Designing a minibinder against a gamma-butyrobetaine hydroxylase-like N-terminal domain-containing protein from Verrucomicrobiota

Target sequence: MPQLTPTNIQPIGSELAIAWSDGTESYLPLEALRRACPCAACGGEPDVLGRIIRPEVTYTPQSFVLKGFSVVGGYALQPSWADGHGTGLYTFPYLQRLAAEAASGQTP

Starting binder: NHHFYNTPRGRRILRRFLRRLRALIRFRLRNILRRGGSKGEIRRAARAIVRRAKLYAREEGVSEKDAEELAIINIIEYIKAN

A model of the two together, with the target as the first chain:
């Protein structure tokens, strides 16, 4: 089965809305998206023993303001944040997992 | 309700909510309408818009009743315009 790809991506208030190629939709709170950034500066890197040492990340209000985004290589989204951060590549499956997590936290 | 929205704070809240609501409507309906989607597709999208509008209303400080009414009005206006 082909991987789901975005057909529409729009910021809406404090969320990023993504329409997927199968007609489903995801709504990702921007704060959650930023805190889940998978880049090495946010998620850490494995050491020589394979352990991930996660850095302390300092956020400002601008860390959660989306300046823009691009689709990279047909497989990932790369957001640009108002604090200057823009190194995170979120694969489409990773975005889907984050959206599923956010949806279970939003359901009454 | 109407009194609240006539204050400067109430007007700012309503503007932010309506901006989000209209963006949501466009996000969900633009492509359906452009490709001539069925009445069933439009109805399902409209119901989903109302549900999400209520979530936005909670975040912005708009009542769920106002959110539903505004969503229905703005969906109808969008469909007529597109």
């Amino acid at each position: 089965m082909p991987q789901l790809t975005p057909t529409n991506i729009q910021p809406i208030g404090s969320e990023l809305a993504i329409a997927w190629s199968d007609g489903t939709e995801s709504y990702l709170p921007l704060e959650a998206l930023r805190r889940a950034c998978p880049c090495a500066a946010c998620g850490g890197e494995p050491d020589v023993l394979g352990r991930i040492i996660r850095p302390e990340v300092t956020y400002t209000p601008q860390s959660f303001v989306l300046k823009g985004f691009s689709v990279v290589g047909g497989y990932a989204l790369q957001p640009s944040w108002a604090d200057g951060h823009g190194t995170g590549l979120y694969t489409f499956p990773y975005l889907q997992r984050l959206a599923a997590e956010a949806a279970s936290g939003q359901t009454p | 309700n109407h009194h609240f929205y006539n204050t400067p704070r109430g007007r700012r809240i309503l503007r932010r909510f309506l901006r989000r609501l209209r963006a949501l409507i466009r996000f969900r309906l633009r492509n359906i309408l452009r490709r001539g989607g069925s009445k069933g597709e439009i109805r399902r999208a409209a119901r989903a818009i109302v549900r999400r509008a209520k979530l936005y209303a909670r975040e912005e400080g708009v009542s769920e009743k106002d959110a539903e009414e505004l969503a229905i009005i703005n969906i109808i206006e969008y469909i007529k315009a597109n």

All structures here are computer models, and the effects on binding are predicted from them rather than measured.

1. The first variant is Arg20Tyr + Ala23Val + Arg28Ser + Arg52Glu. On the binder's helix 2, Arg20 and Ala23 rest against target Gly13 and Ile12, and Arg28 forms a salt bridge with target Glu25. Arg52, on helix 3, pairs with target Glu15 and packs on target Tyr27. The combination is predicted to be strongly deleterious, and no reliable pose emerges. Removing both salt bridges and placing an acid near Glu15 could explain this. The starting design remains the current lead.

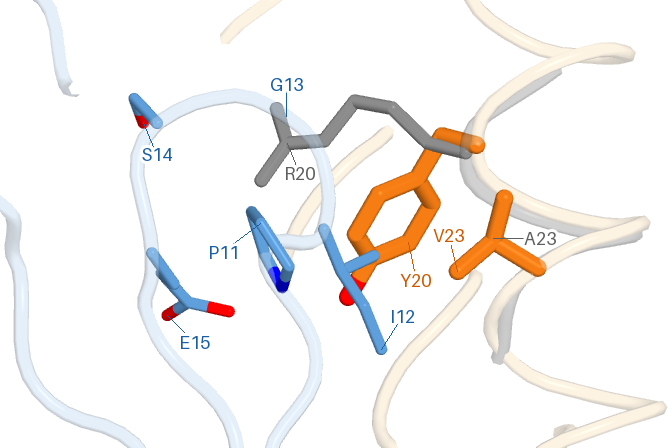
Arg20Tyr + Ala23Val overlaid on the starting pose near target Ile12 and Gly13, with old side chains gray, new ones orange and target residues blue. Each close-up shows one of several predicted models, with close polar atoms joined by dashes; the text counts only contacts that most of the models share.

2. Arg20Gly + Ala23Gln + Leu24Tyr + Phe27Ala alters helix 2 alone. Leu24 touches target Ile12 and Tyr27, while Phe27 lies across the target's strands, against Asn8, Gln10, Ile12, Ala17, Ile18, Ala19, Glu25 and Tyr27. The prediction is again strongly deleterious, with no dependable binding mode. Alanine cannot cover the surface that a phenyl ring does, though the other mutations may contribute.

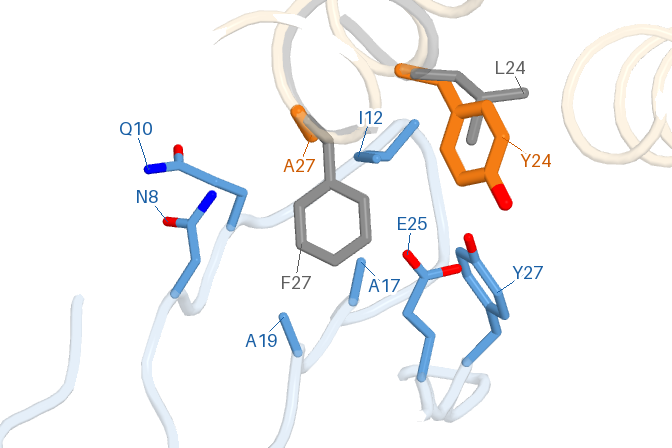
Phe27Ala + Leu24Tyr overlaid on the starting pose near target Ile12, Ala17 and Tyr27.

3. Arg20Lys + Ala23Trp + Arg28Tyr + Arg52Thr replaces the residues touching target Gly13 and Ile12 and both salt-bridging arginines. It too is predicted to be highly deleterious, and the model cannot place it with confidence. Lost charge pairing and crowding by tryptophan are both possible causes.

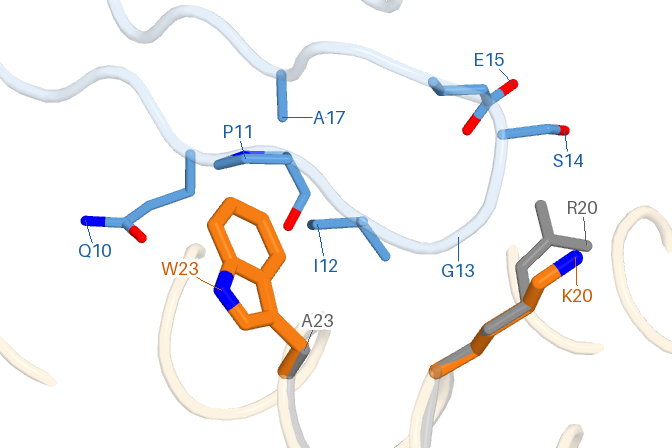
Arg20Lys + Ala23Trp overlaid on the starting pose near target Gln10, Ile12 and Gly13.

4. Arg20Ile + Arg28Lys changes the arginine on the target's Gly13 loop and the one paired with target Glu25. This pair is predicted to be beneficial and becomes the current lead. Ile20 still packs on Gly13, and Lys28 keeps the salt bridge. Binder Glu59, previously close to the like-charged target Glu15, gains a hydrogen bond to target Ser14, while Leu24 loses contact with target Tyr27. A compact hydrophobic side chain may suit the loop, but this variant does not separate the two mutations.

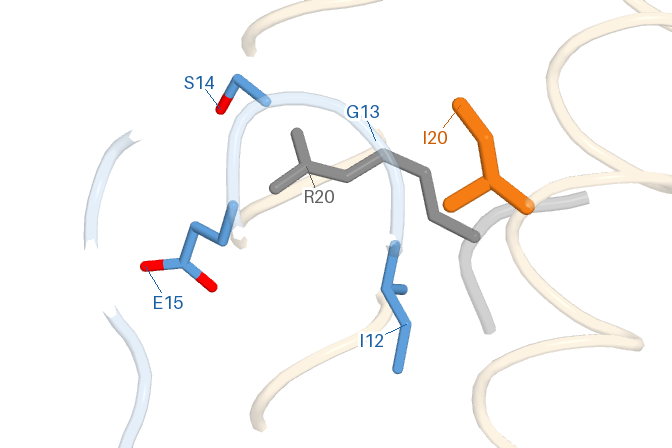
Arg20Ile beside target Ile12, Gly13 and Ser14.

5. Arg30Gln + Leu55Lys + Arg58Lys + Lys65Glu spans helices 2 to 4, at positions with no steady target contact. The set is predicted to be beneficial, and all four mutations are carried forward. Lys55 only grazes target Glu15, and the rest stay clear. Positive charge near that acid might help, but the contacts do not really explain the gain.

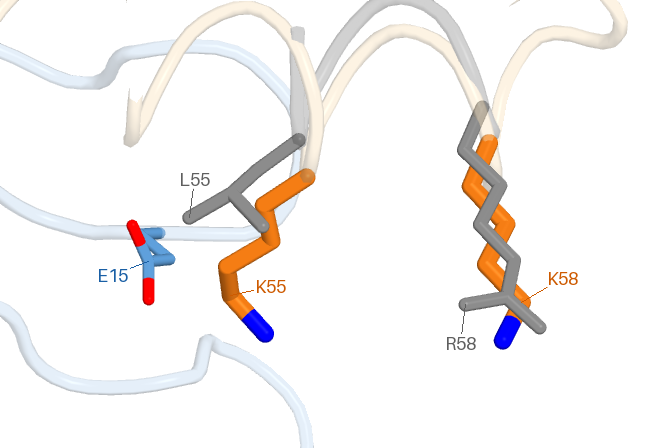
Leu55Lys + Arg58Lys with target Glu15.

6. Phe27Ile + Arg52Tyr + Lys55Tyr + Tyr56Thr changes the ring on the target's strands and the helix 3 residues around target Glu15. Among these, Tyr56 hydrogen-bonds to Glu15 and packs against it and target Ile12. A strongly deleterious effect is predicted, with no trustworthy pose. Disturbing both regions at once probably leaves too little to hold the binder in place.

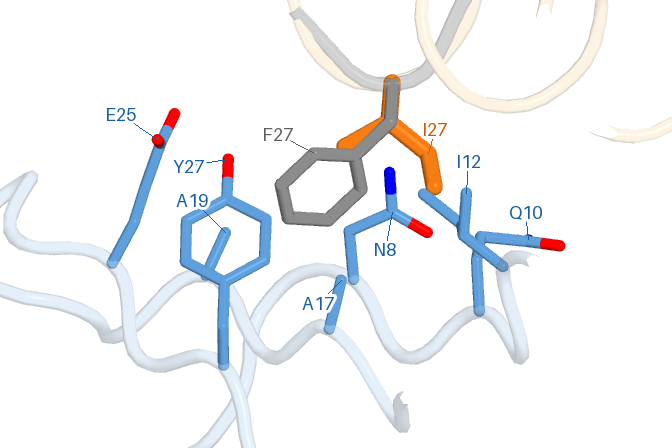
Phe27Ile overlaid on the current lead's pose near target Ile12, Ala17 and Ala19.

7. Phe27Tyr + Tyr56Ile adds a hydroxyl to the ring facing target Ala17 and Ala19 and replaces the tyrosine bonded to target Glu15. The variant is predicted to be severely deleterious, and its placement is uncertain. The added hydroxyl may fit poorly on a largely nonpolar patch, and isoleucine cannot make the side-chain hydrogen bond. Either could be responsible.

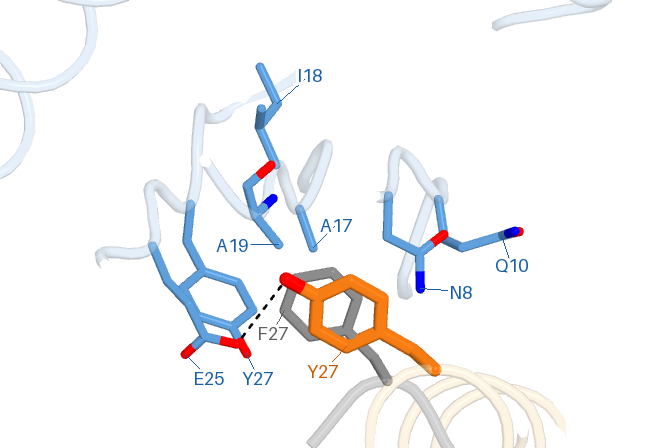
Phe27Tyr among target Ala17, Ala19, Glu25 and Tyr27.

8. Phe27Ile now appears alone, exchanging the ring that spans the target's strands for a branched aliphatic group. This single mutation is predicted to be strongly deleterious, again without a reliable pose. Hydrophobicity alone seems insufficient here. The site probably needs phenylalanine's broad, flat shape, which also fits the results for variants carrying alanine or tyrosine.

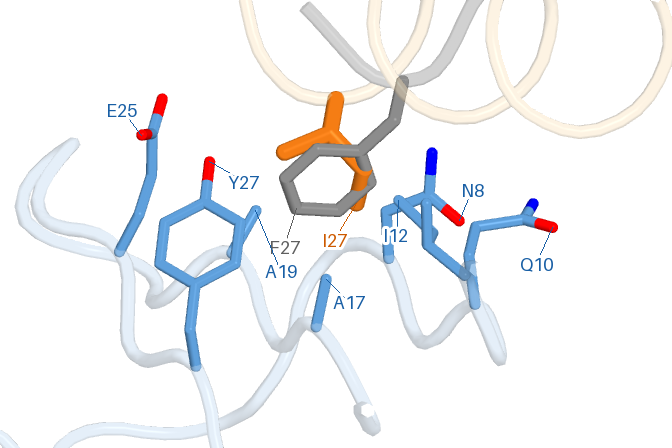
Phe27Ile near target Gln10, Ile12, Ala17 and Tyr27.

9. Ile20Arg + Lys55Met replaces an isoleucine that, in the current lead, packs on target Ile12 and Gly13, and a lysine that brushes target Glu15. The predicted effect is highly deleterious. Arg20 touches only Gly13, and Met55 barely reaches target Gln106. Binder Ala23 gains contact with Ile12, but Glu59 loses its bond to target Ser14. A poorer fit at the loop is plausible, although the lost lysine may also matter.

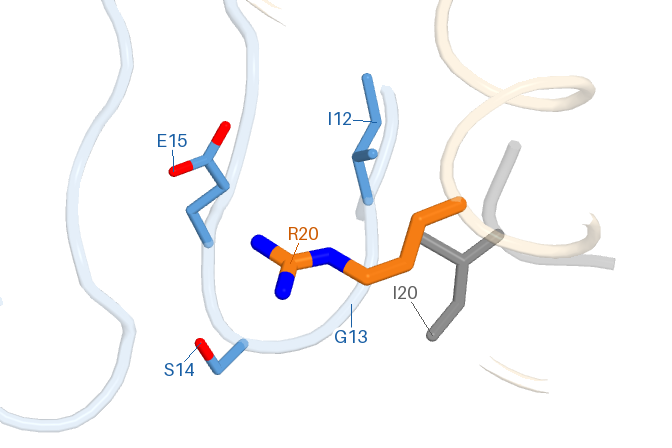
Ile20Arg beside target Ile12, Gly13 and Ser14.

10. Leu24Ile + Tyr56Val changes two residues that pack on target Ile12, with Tyr56 also bonding to target Glu15. Together they are predicted to be strongly deleterious. Ile24 keeps its contact, but Val56 no longer engages the target, and the bond from Glu59 to target Ser14 disappears. Binder Arg26 and Asn31 gain backbone-mediated hydrogen bonds to target Asn8 and Thr7, respectively. These apparently cannot compensate, and valine's short reach is the likelier problem.

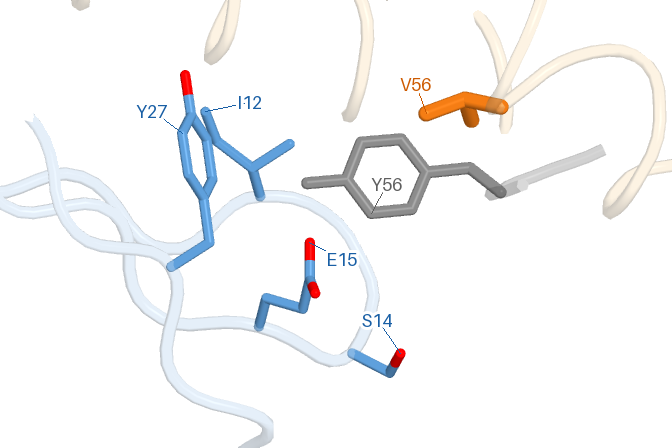
Tyr56Val near target Ile12, Ser14 and Glu15.

11. Ile20Met + Arg26Tyr alters the residue against target Ile12 and Gly13 and a helix 2 arginine with no steady contact. This variant is predicted to be deleterious. Met20 keeps only Gly13, while Tyr26 packs on target Gln10. Binder Phe27 loses contact with Ile12, Tyr56 stops packing on target Glu15, and Glu59 loses its bond to target Ser14. The new contact may come at the cost of loosening established ones.

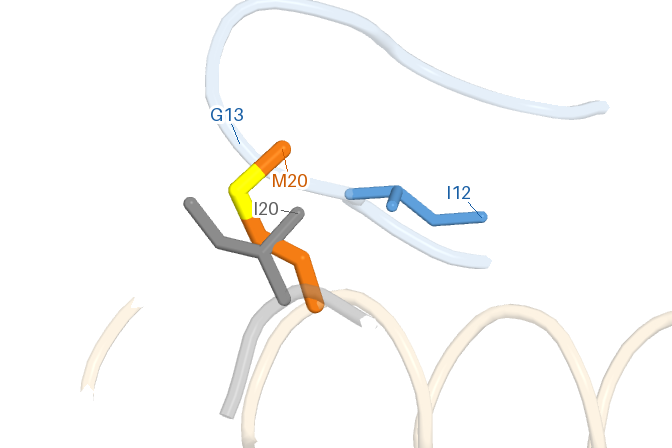
Ile20Met beside target Ile12 and Gly13.

12. Phe4His lies on helix 1, where the phenylalanine makes no steady contact with the target. The mutation is predicted to be beneficial and joins the current lead. His4 makes no steady contact either, so the interface offers no explanation. An indirect effect through the binder's own structure is possible.

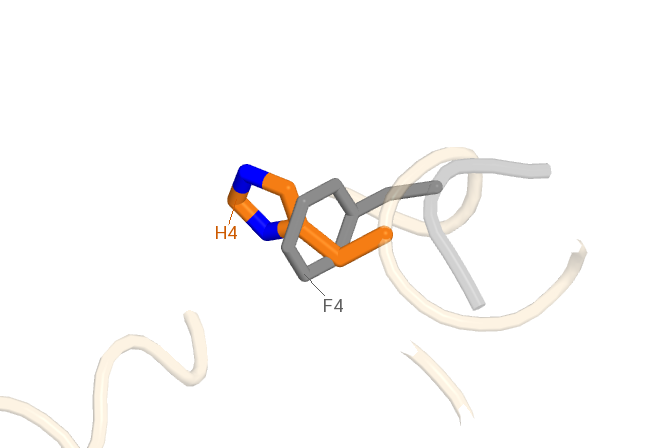
Phe4His, with no target residue close enough to be drawn.

13. Arg52Glu + Glu59Gln replaces the arginine that engages target Glu15 and Tyr27 and the glutamate bonded to target Ser14. The prediction is strongly deleterious. Glu52 loses steady contact, and Gln59 only skims Ser14. Binder Lys55 now pairs with Glu15, Lys28 hydrogen-bonds to Tyr27, and Phe27 makes a backbone hydrogen bond with target Asn8. These gains apparently fall short, plausibly because an acid at position 52 is repelled by Glu15.

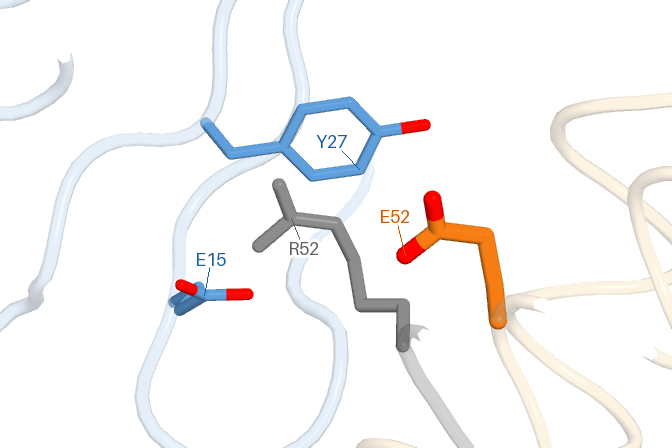
Arg52Glu near target Glu15 and Tyr27.

14. Arg52Phe + Tyr56Arg swaps the charged and aromatic character of the two helix 3 residues that hold target Glu15. The swap is predicted to be highly deleterious. Phe52 packs on target Ile12 and Tyr27, and Arg56 takes over the salt bridge. Binder Arg26 gains hydrogen bonds to target Asn8 and Gln10, and Phe27 to Asn8, while Glu59 lets go of target Ser14. The position of each chemical group seems to matter as much as its presence.

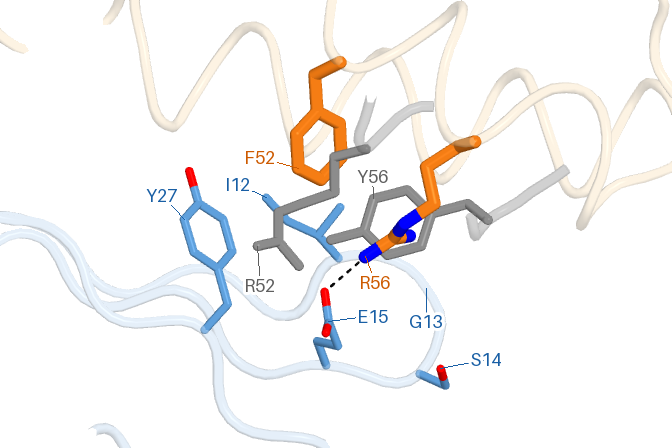
Tyr56Arg + Arg52Phe near target Ile12, Glu15 and Tyr27.

15. Arg52Met + Glu59Asp removes the charge paired with target Glu15 and shortens the acid bonded to target Ser14. A deleterious effect is predicted. Met52 retains the packing on target Tyr27, but Asp59 hardly reaches Ser14. Binder Lys55 bridges to Glu15, and Ala23 touches target Gln10. Methionine may mimic arginine's aliphatic stem, which could explain why the loss is smaller than in other variants at position 52.

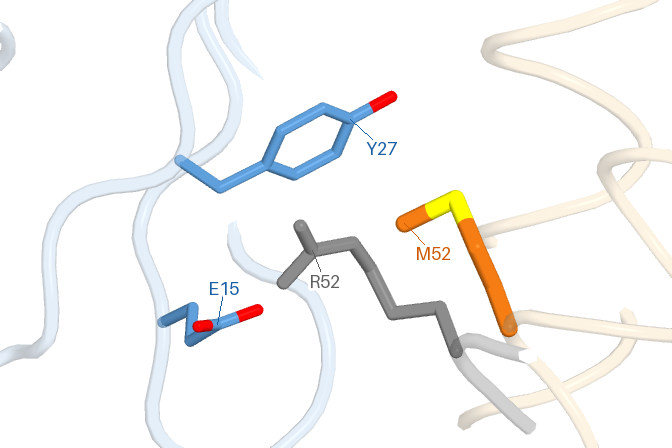
Arg52Met near target Glu15 and Tyr27.

16. Gln30Arg + Ala57Gly changes residues on helices 2 and 3 that lack steady target contacts. The pair is predicted to be neutral and is not carried forward. Neither new residue engages the target, though binder Lys55 gains a salt bridge with target Glu15. An extra salt bridge in a model need not signal a better design.

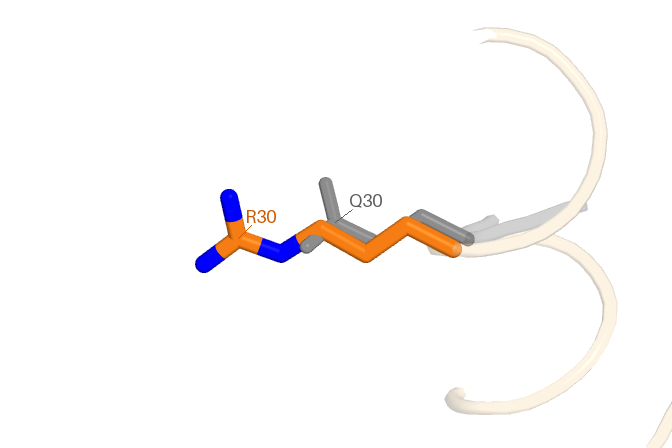
Gln30Arg, with no target residue near enough to be shown.

17. Ile20Arg, on its own, restores the starting residue where the current lead's isoleucine rests on target Gly13. The reversion is predicted to be strongly deleterious. Arg20 packs on target Ile12 and Gly13, and binder Ala23 also touches Ile12, yet Glu59 loses its bond to target Ser14. This isolates the value of Ile20 in the current lead. Its compact shape may seat the loop better than a long, flexible side chain, consistent with the methionine variant.

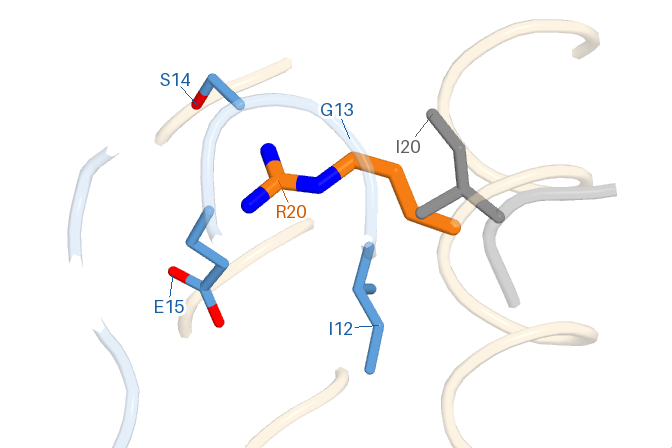
Ile20Arg with target Ile12, Gly13, Ser14 and Glu15.

18. Arg52Leu + Tyr56Leu replaces the salt bridge and hydrogen bond donors to target Glu15, which also pack on target Tyr27 and Ile12, respectively. The variant is predicted to be severely deleterious. The leucines make only glancing contact with those two residues, and Glu59 again loses target Ser14. Leucine probably lacks both the reach and the polar tip needed here.

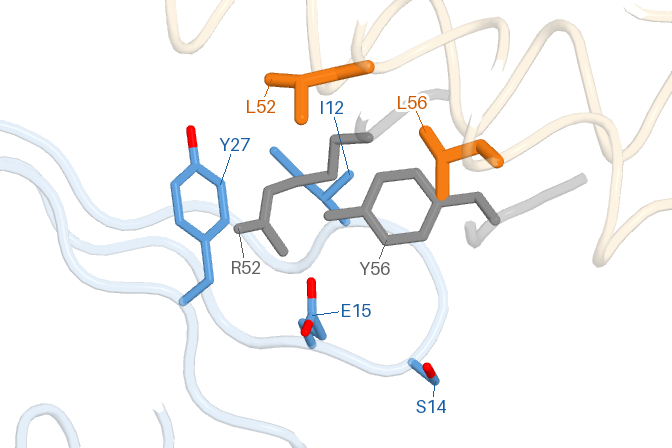
Tyr56Leu + Arg52Leu near target Ile12, Glu15 and Tyr27.

19. Lys28Arg + Lys55Phe changes the lysine paired with target Glu25 and the one at the edge of target Glu15. These mutations are predicted to be strongly deleterious. Arg28 keeps the packing and salt bridge, and Phe55 packs on Glu15 and target Gln106, so lost contacts do not explain the result. A nonpolar ring may be a poor neighbor for Glu15, but neither mutation is tested alone.

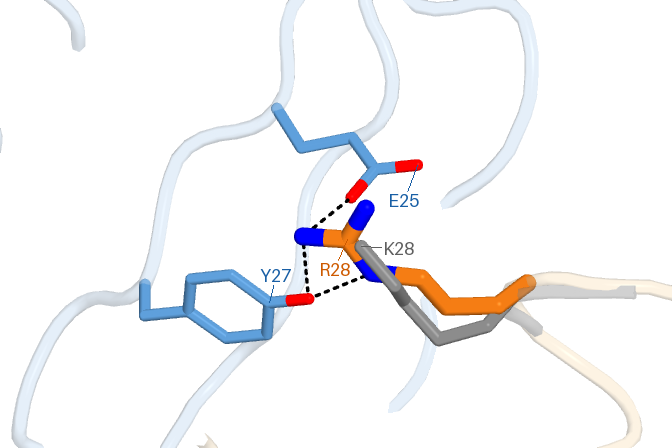
Lys28Arg beside target Glu25 and Tyr27.

The best design is variant 12, which carries Phe4His + Arg20Ile + Arg28Lys + Arg30Gln + Leu55Lys + Arg58Lys + Lys65Glu. It is predicted to be far better than the start, and its interface is modelled with confidence.

Final binder: NHHHYNTPRGRRILRRFLRILRALIRFKLQNILRRGGSKGEIRRAARAIVRRAKKYAKEEGVSEEDAEELAIINIIEYIKAN

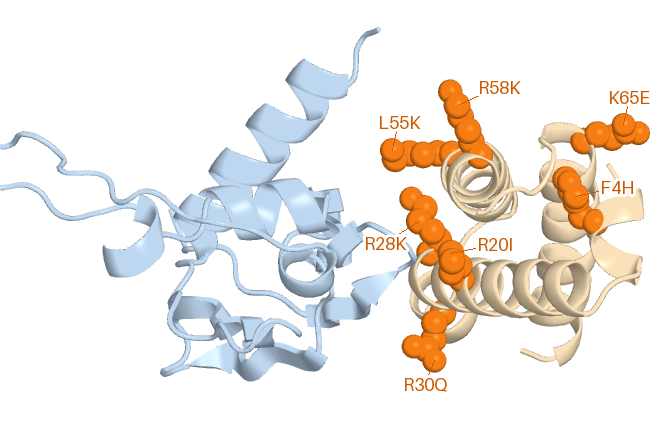
The final complex, with the target pale blue, the binder pale orange and side chains that differ from the start as orange spheres.

For this target, the predictions favor a hydrophobic center flanked by polar contacts. On the binder's helix 2, they favor phenylalanine at 27 across the target's strands, leucine at 24 against target Ile12, and compact isoleucine at 20 on target Gly13. Positions 27 and 20 have the clearest support, from single mutations. A positive residue at 28, lysine in the best design, pairs with target Glu25.

On helix 3, the predictions favor long side chains with polar tips. Arg52 and Tyr56 bond to target Glu15 while packing on target Tyr27 and Ile12, and Glu59 reaches target Ser14, with Lys55 at the margin. These preferences rest on combined mutations and are less certain individually. The predictions argue against losing the ring at 27, returning arginine to 20, putting an acid or an uncharged residue at 52, shortening 56, and trading these established contacts for new ones at the periphery.